Supplementary note: side-chain changes in a 65-residue minibinder against a CNP1-like family protein

The target was a CNP1-like family protein from Oxalobacteraceae; the sequence used may be one domain of it. Residues were numbered along each chain as shown.

Target sequence: MRFNIPLRSAAAILLCCSLASCSAQGQTRYAFEDEADKGPWQEAEVQLPALPDPANLLKLQVEAAATHRFAVDSKSITVGSDGVVRYTVVGTSPAGATTISHEGIRCAAFEARVYAYGHKDGTWAPARRKNWERIVRGARNGYQDTLALDFFCEGTVQVGTAPEIVKRIRENRVLNPRIQY

Starting design, a 65-residue minibinder: QESVYTEEILREGISELSPEDREEFEEFLEEKKAENAKAGKPGPLTVDQKADYLFIFRMRYLGGQ

A model of the two together, with the target as the first chain:
């Protein structure tokens, strides 16, 4: 009885380990995938700025139906590595109440977050909520809407450095075509 | 001086809150009323006070929305 068992298959199986190295090189050929494919976004750590000096406030042009006034502290504006524009806003009611809050806007999600608010004793108090909320378009007194659409974002893309954003706000130079004349 | 807000404006503003946010806002108003009483100013909040506290509440928690 003759059994013809070819032992040639064992050598071919051992060469499969060297092909794994070729598969790793194949993965590098596809490494230019869009940022959106890289998994969940992570927020950077937030540092609270000094409370605003009135001399540094830049008035916002909010919609004509607005009942409240808003200004941004020009010294508080940062653009994070996480794509978030952070700023301190001062709001003033028609009855004279004022508010101070440090906030962030993320163009990629069209969301905002409040980090802290100014307390009567001249200190920051942490916001009670730590979540991101969708920015409502066209709201009366919609200053987040104004900041995102007019000064921070072209679509889902954050545009400009902090100094460039400050200049746009000071000069009221809006980004989006629906406002440009 | 005269009131800056109307009851209708205040009612509309409160009605825009979710049920959960409205409940939290009512607790916030009670805290402010208690603070006023401790400061020697007891009694109900005026329309202007409530409207300004609604504004402060929105700024602190809702980004002014």
């Amino acid at each position: 009885m003759r059994f013809n068992i070819p032992l040639r298959s064992a050598a071919a199986i051992l060469l499969c380990c060297s092909l794994a190295s070729c598969s790793a090189q194949g993965q590098t050929r596809y490494a230019f995938e869009d940022e959106a494919d890289k998994g969940p976004w992570q927020e950077a750590e937030v540092q609270l700025p000094a409370l605003p000096d009135p001399a540094n406030l830049l008035k916002l042009q909010v919609e004509a139906a607005a009942t409240h006034r808003f200004a941004v502290d020009s010294k508080s504006i940062t653009v994070g590595s996480d794509g978030v524009v952070r700023y301190t806003v001062v709001g003033t009611s028609p009855a004279g109440a004022t508010t101070i809050s440090h906030e962030g806007i993320r163009c990629a999600a069209f969301e905002a977050r409040v980090y802290a608010y100014g307390h009567k004793d001249g200190t920051w108090a942490p916001a009670r909520r730590k979540n991101w909320e969708r920015i409502v378009r066209g709201a009366r007194n919609g200053y987040q809407d104004t900041l995102a659409l007019d000064f921070f974002c072209e679509g889902t893309v954050q545009v400009g450095t902090a100094p460039e954003i400050v200049k746009r706000i000071r000069e009221n130079r809006v980004l989006n075509p629906r406002i440009q004349y | 001086q005269e009131s800056v807000y109307t009851e209708e404006i205040l009612r509309e503003g409160i009605s825009e809150l979710s049920p959960e946010d409205r409940e939290e806002f009512e607790e916030f108003l009670e805290e402010k009323k208690a603070e006023n009483a401790k400061a020697g100013k007891p009694g109900p909040l005026t329309v202007d006070q409530k409207a300004d506290y609604l504004f402060i509440f929105r700024m602190r928690y809702l980004g002014g929305q």

The structures were modelled, and whether a change strengthened, weakened or preserved binding was likewise computed, not measured. Whether any of these designs binds in reality is unknown.

In its model, the starting design met the target mainly through its third helix and the loops at its two ends. On that helix, binder F55 lay across target H68, F70, G91, T92, S93 and T99, with I56 against T99 and M59 against F70, T99 and Y143. Binder D52 hydrogen-bonded to S93 and touched A97, while R60 rested on Y117. On the second helix, D21 and E24 formed salt bridges with the target's arginines, D21 with R129 and E24 with both R128 and R129. Near the start of the chain, V4 sat on P94 and A95, and Y5 reached P94 and hydrogen-bonded to H68. Near the end, Y61 covered R128, the backbone of G63 hydrogen-bonded to Y143 and Q144, and Q65 touched I135 and V136 while its side chain hydrogen-bonded to the backbone of R134 and V136.

Round 1 combined V4S, D21E and G63F. With these changes the binder was predicted to bind far less strongly than the starting design, which stayed the running best. V4 had given a small greasy contact to P94 and A95, D21 a salt bridge to R129, and G63 backbone hydrogen bonds to Y143 and Q144. The variant could not be placed reliably on the target, so its new contacts cannot be read. Serine offers less greasy surface than valine, and phenylalanine is far bulkier than glycine; either may have hurt, but the round does not separate them.

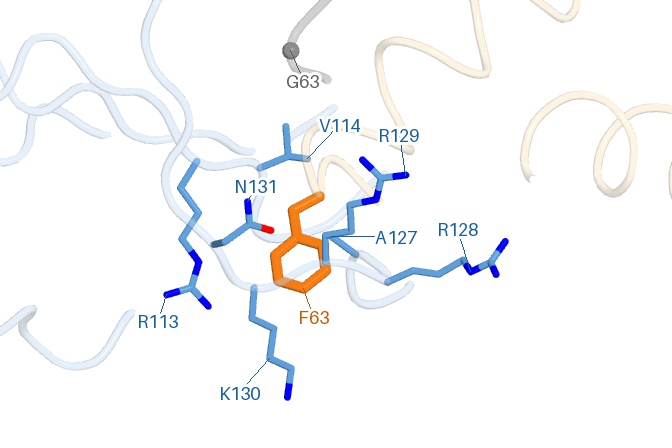
Close-up of G63F laid onto the earlier design's pose, near target residues R128, R129 and N131, with the old side chain in gray, the new one in orange and the target in blue. In every panel, a dashed line is a polar contact in that particular model; the discussion ignores those that don't recur across predictions.

Round 2 combined Y5L, F55N and G64M. The variant's predicted grip on the target was far looser than before, and the running best was unchanged. Y5 had bonded to H68, F55 had covered the broad patch from H68 to T99, and G64 had only grazed N141 and Y143. No dependable placement emerged for the variant. Asparagine is smaller and more polar than phenylalanine, which probably suited that patch poorly, although the three changes were never told apart.

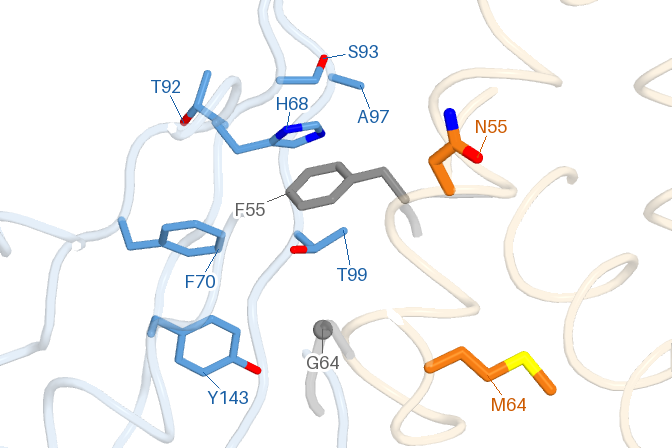
Close-up of F55N and G64M, with target residues including H68, F70, T99 and Y143.

Round 3 considered E24Y, D52E and R60N together, which were predicted to worsen binding greatly. None was kept. E24 had paired with R128 and R129, D52 had bonded to S93 beside A97, and R60 had rested on Y117. Tyrosine carries no negative charge to offer the two arginines, and that loss may have contributed. Glutamate at 52 kept the charge but was longer. Because the modelled placement was unreliable, the share of each change remains unknown.

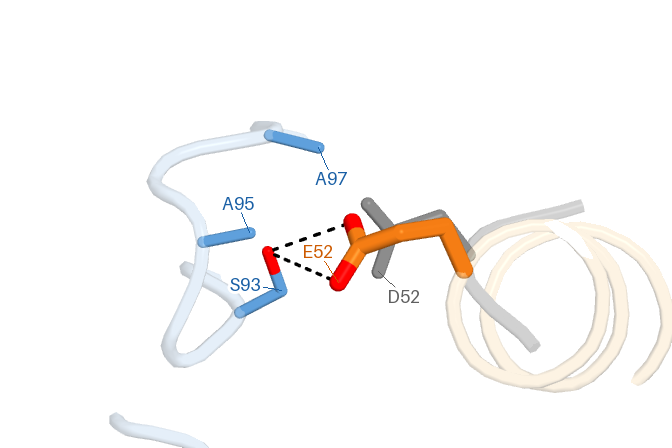
Close-up of D52E, with target residues S93, A95 and A97.

Round 4 tested F55W alone. With it, the binder was predicted to bind less strongly than the running best, so F55 stayed. The tryptophan still covered H68, F70, G91, T92, S93 and T99, and it added A97. Elsewhere, however, D21 and E24 lost their salt bridges with R129, and I56 lost its contact with T99. The larger ring may have unsettled the neighboring contacts; more surface at position 55 did not make up for them.

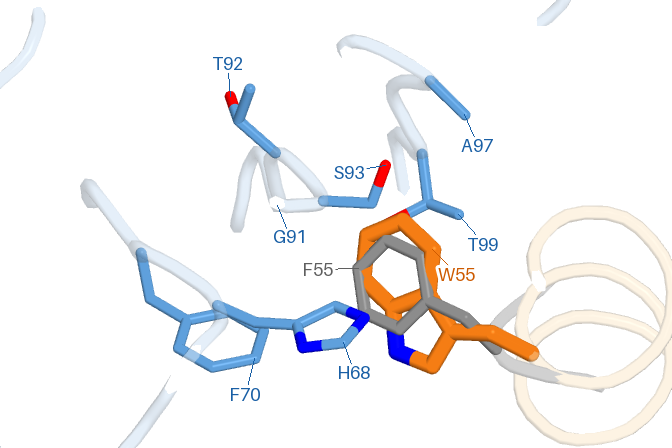
Close-up of F55W, with target residues including H68, F70, T92, A97 and T99.

Round 5 tested M59L alone. The variant's grip was predicted to be far looser than that of the running best, and M59 was retained. This methionine, on the third helix, had touched F70, T99 and Y143. Leucine is also greasy, so polarity does not account for the drop. Its shorter, branched shape may have filled the space less well, but with no trustworthy pose this stays a guess.

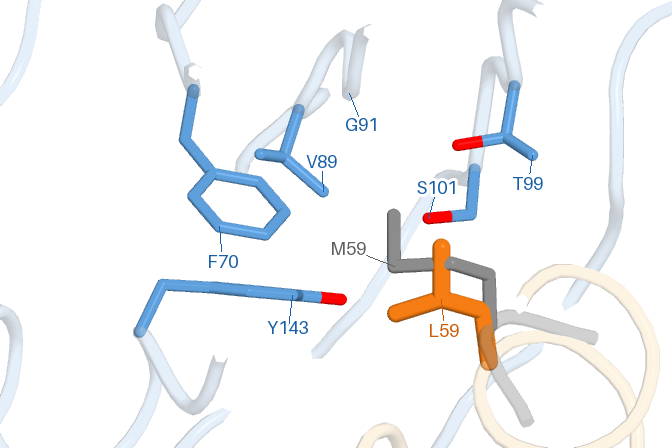
Close-up of M59L, with target residues including F70, T99, S101 and Y143.

Round 6 considered V4I, M59F and Y61D together, which were predicted to worsen binding greatly. The running best remained the starting design. V4 had touched P94 and A95, M59 had reached F70, T99 and Y143, and Y61 had lain on R128. An aspartate at 61 could in principle attract that arginine, but it gives up the aromatic surface. The variant's position on the target was uncertain, and no single change could be blamed.

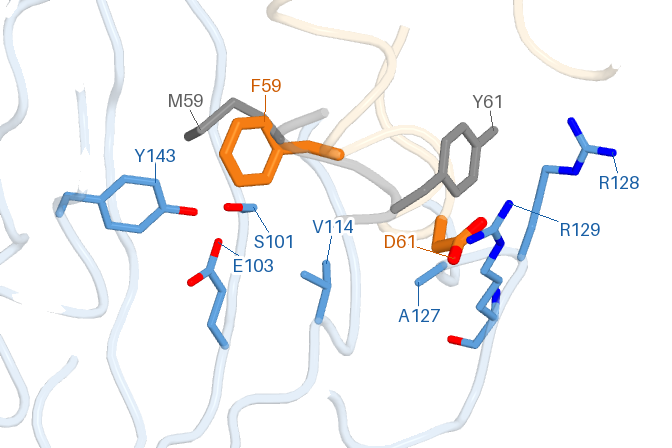
Close-up of M59F and Y61D laid onto the earlier design's pose, with target residues including R128, R129 and Y143.

Round 7 tested E24F alone. The binder carrying it was predicted to bind less strongly than the running best, and E24 was kept. On the second helix, E24 had paired with both R128 and R129; the phenylalanine only lay against R128. Binder E12 and E16 gained salt bridges with R140, yet these did not compensate. The likely reason is charge: an uncharged ring cannot replace an acid between two arginines.

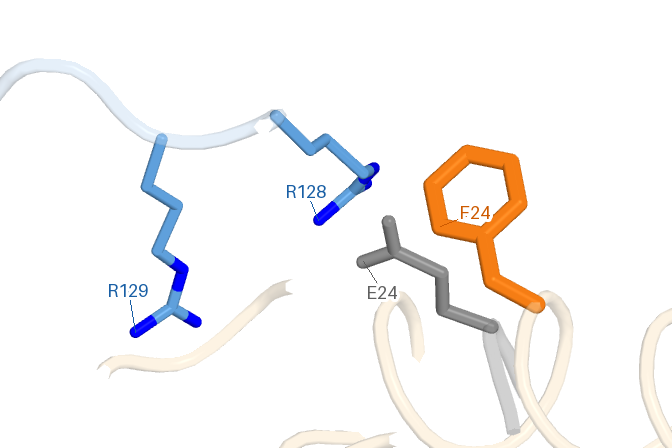
Close-up of E24F, with target residues R128 and R129.

Round 8 combined V4L, R60S and G63I. The variant's grip was predicted to be far looser than before, and nothing was carried forward. V4 had sat on P94 and A95, R60 on Y117, and G63 had supplied backbone hydrogen bonds to Y143 and Q144. Serine is much shorter than arginine and may have lost Y117, while isoleucine put bulk where glycine had none. The model gave no firm placement, so these effects could not be separated.

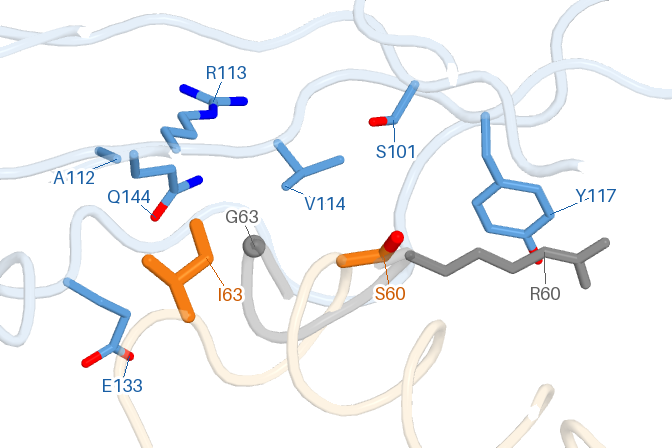
Close-up of G63I and R60S, with target residues including Y117, E133 and Q144.

Round 9 considered V4F, Y5D and Y61Q together, which were predicted to worsen binding greatly. The running best stood. V4 had met P94 and A95, Y5 had met P94 and H68, and Y61 had covered R128. Two aromatic side chains were replaced by smaller polar ones, which may have cost contact surface. Again the pose was too uncertain to show what replaced the old contacts.

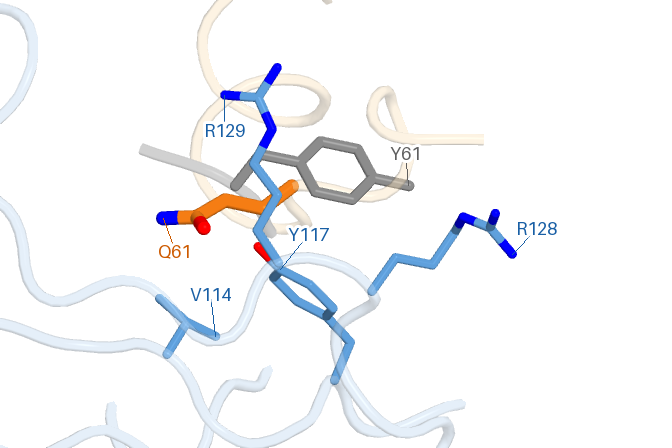
Close-up of Y61Q, with target residues V114, Y117, R128 and R129.

Round 10 tested I9E alone. With this change the binder was predicted to bind more strongly, and I9E was carried forward as part of a new running best. Position 9, on the first helix, had no steady contact with the target before or after. Elsewhere, E16 gained a salt bridge with R140 while E24 lost its bridge to R128. The extra negative charge may have suited a target surface rich in arginine, but the contacts do not explain the gain directly.

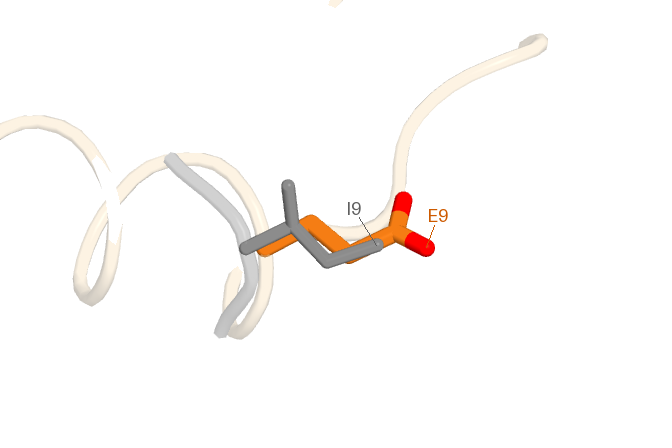
Close-up of I9E, where no target residue lies close enough to be drawn.

Round 11 combined E12S, D52A and Y61I on the I9E design. The variant's predicted grip was far looser than that of the running best, and all three were dropped. E12 had only brushed R140, D52 had bonded to S93 and touched A97, and Y61 had both covered R128 and hydrogen-bonded to it. Alanine cannot make the side-chain hydrogen bond that D52 made, a plausible part of the loss. The variant had no reliable placement, and the changes were not isolated.

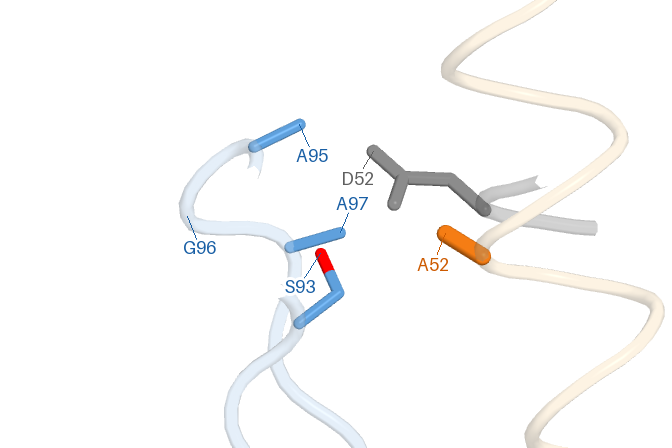
Close-up of D52A, with target residues S93, A95, G96 and A97.

Round 12 considered V4Q, R58N and Q65M together, which were predicted to worsen binding greatly. The I9E design stayed in place. V4 had touched P94 and A95, R58 had no steady target contact, and the side chain of Q65 had hydrogen-bonded to the backbone of V136. Methionine cannot replace that bond in kind, and glutamine at 4 is more polar than valine. With the pose unsettled, neither effect could be confirmed.

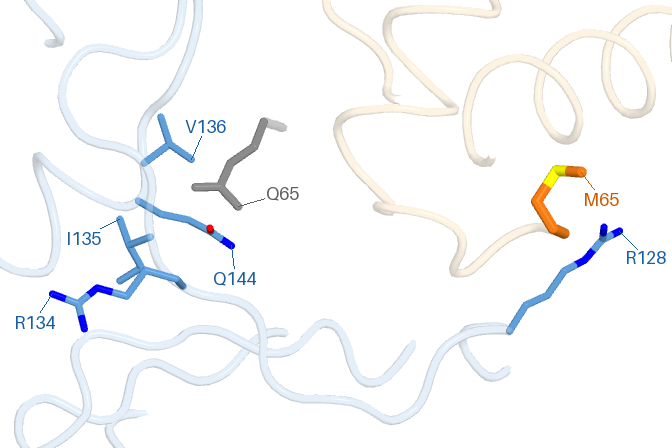
Close-up of Q65M laid onto the earlier design's pose, with target residues including R134, I135, V136 and Q144.

Round 13 tested R60Q alone. The binder carrying it was predicted to bind about as strongly as the running best, and R60 was kept. Arginine had rested on Y117 from the third helix, and glutamine did the same. The positive charge therefore seemed to matter little here.

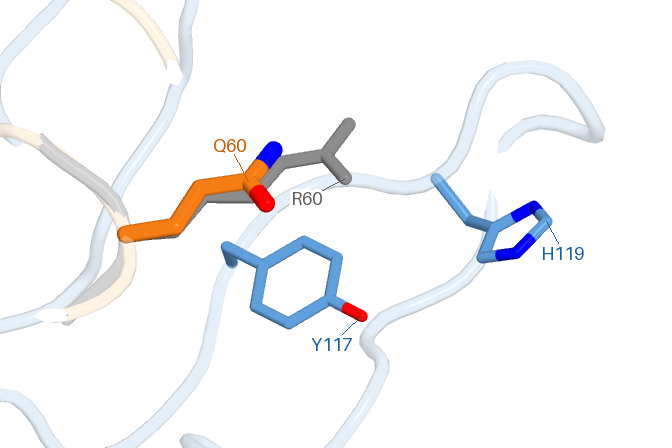
Close-up of R60Q, with target residues Y117 and H119.

Round 14 tested R60M alone. The variant's grip was predicted to be looser than that of the running best, and R60 stayed again. Methionine kept the contact with Y117 and added R128, and Q65 gained a hydrogen bond to Q144. The listed contacts thus do not explain the decline. Methionine lacks the polar end that arginine and glutamine share, which may be relevant.

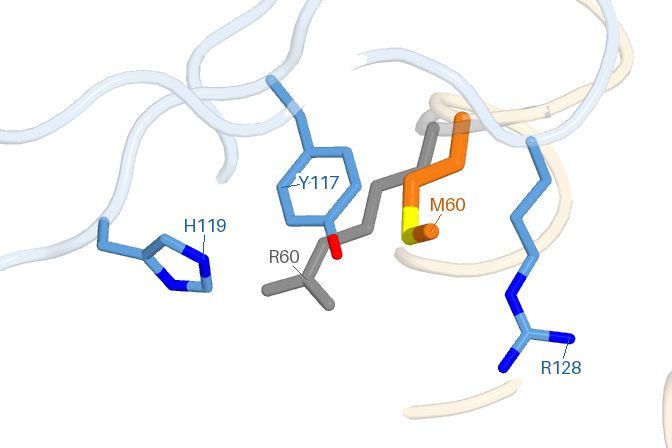
Close-up of R60M, with target residues Y117, H119 and R128.

Round 15 considered D48N, Y61F and G64Y together, which were predicted to improve binding; all three were carried forward with I9E. D48 and its replacement had no steady target contact. F61 gave up the hydrogen bond to R128 but lay against both R128 and R129. G64 had only grazed residues 140 to 143, whereas Y64 covered H68, F70 and N141. E24 regained R128, L62 met E133, and the backbone of Q65 bonded to N141. In exchange, E16 lost R140, E31 lost R128, and the backbone of G63 lost Y143. The new aromatic surface at 64 is a likely contributor, but the changes were not tested apart.

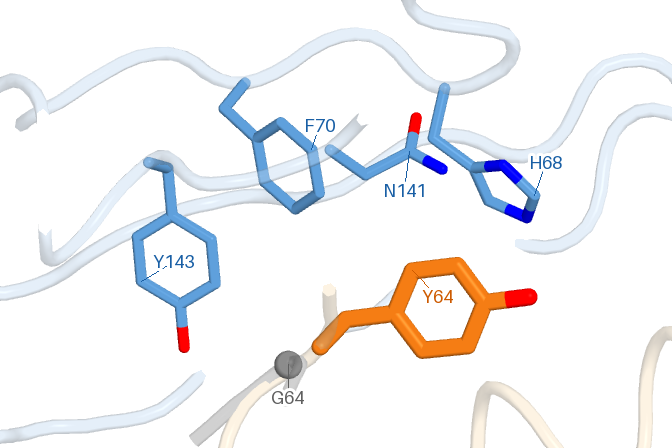
Close-up of G64Y, with target residues H68, F70, N141 and Y143.

The best design overall was therefore the starting sequence with I9E, D48N, Y61F and G64Y, predicted to bind far more strongly than the start.

Final design: QESVYTEEELREGISELSPEDREEFEEFLEEKKAENAKAGKPGPLTVNQKADYLFIFRMRFLGYQ

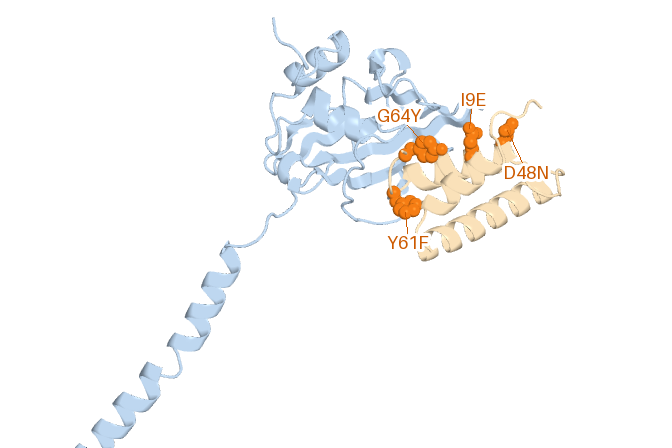
The whole final complex, with the target in pale blue, the binder in pale orange and the side chains that differ from the start as orange spheres.

Taken together, the predictions favored a binder that set a greasy, well-fitted helix face against the target's strands and acids against its arginines. Position 55 favored phenylalanine: tryptophan alone was worse, and asparagine failed in company. Position 59 favored methionine, since leucine alone was far worse. Position 24 favored an acid facing R128 and R129, as phenylalanine there was worse. Position 60 tolerated arginine or glutamine against Y117, but not methionine as well.

Other lessons are less certain, because the changes came in groups. Aromatic residues at 61, beside R128 and R129, and at 64, beside H68 and F70, appeared in the best design, while aspartate, glutamine and isoleucine at 61 and methionine at 64 appeared only in much weaker variants. Retaining V4, Y5, D21, D52, G63 and Q65 was the safer course, since every group that altered one of them fared far worse, though none was tested alone. Glutamate at 9 helped without touching the target, a reminder that a gain need not show in the contacts. The predictions advised against removing the acid at 24, swapping the fitted side chains at 55 and 59 even for similar ones, and changing several contact residues at once.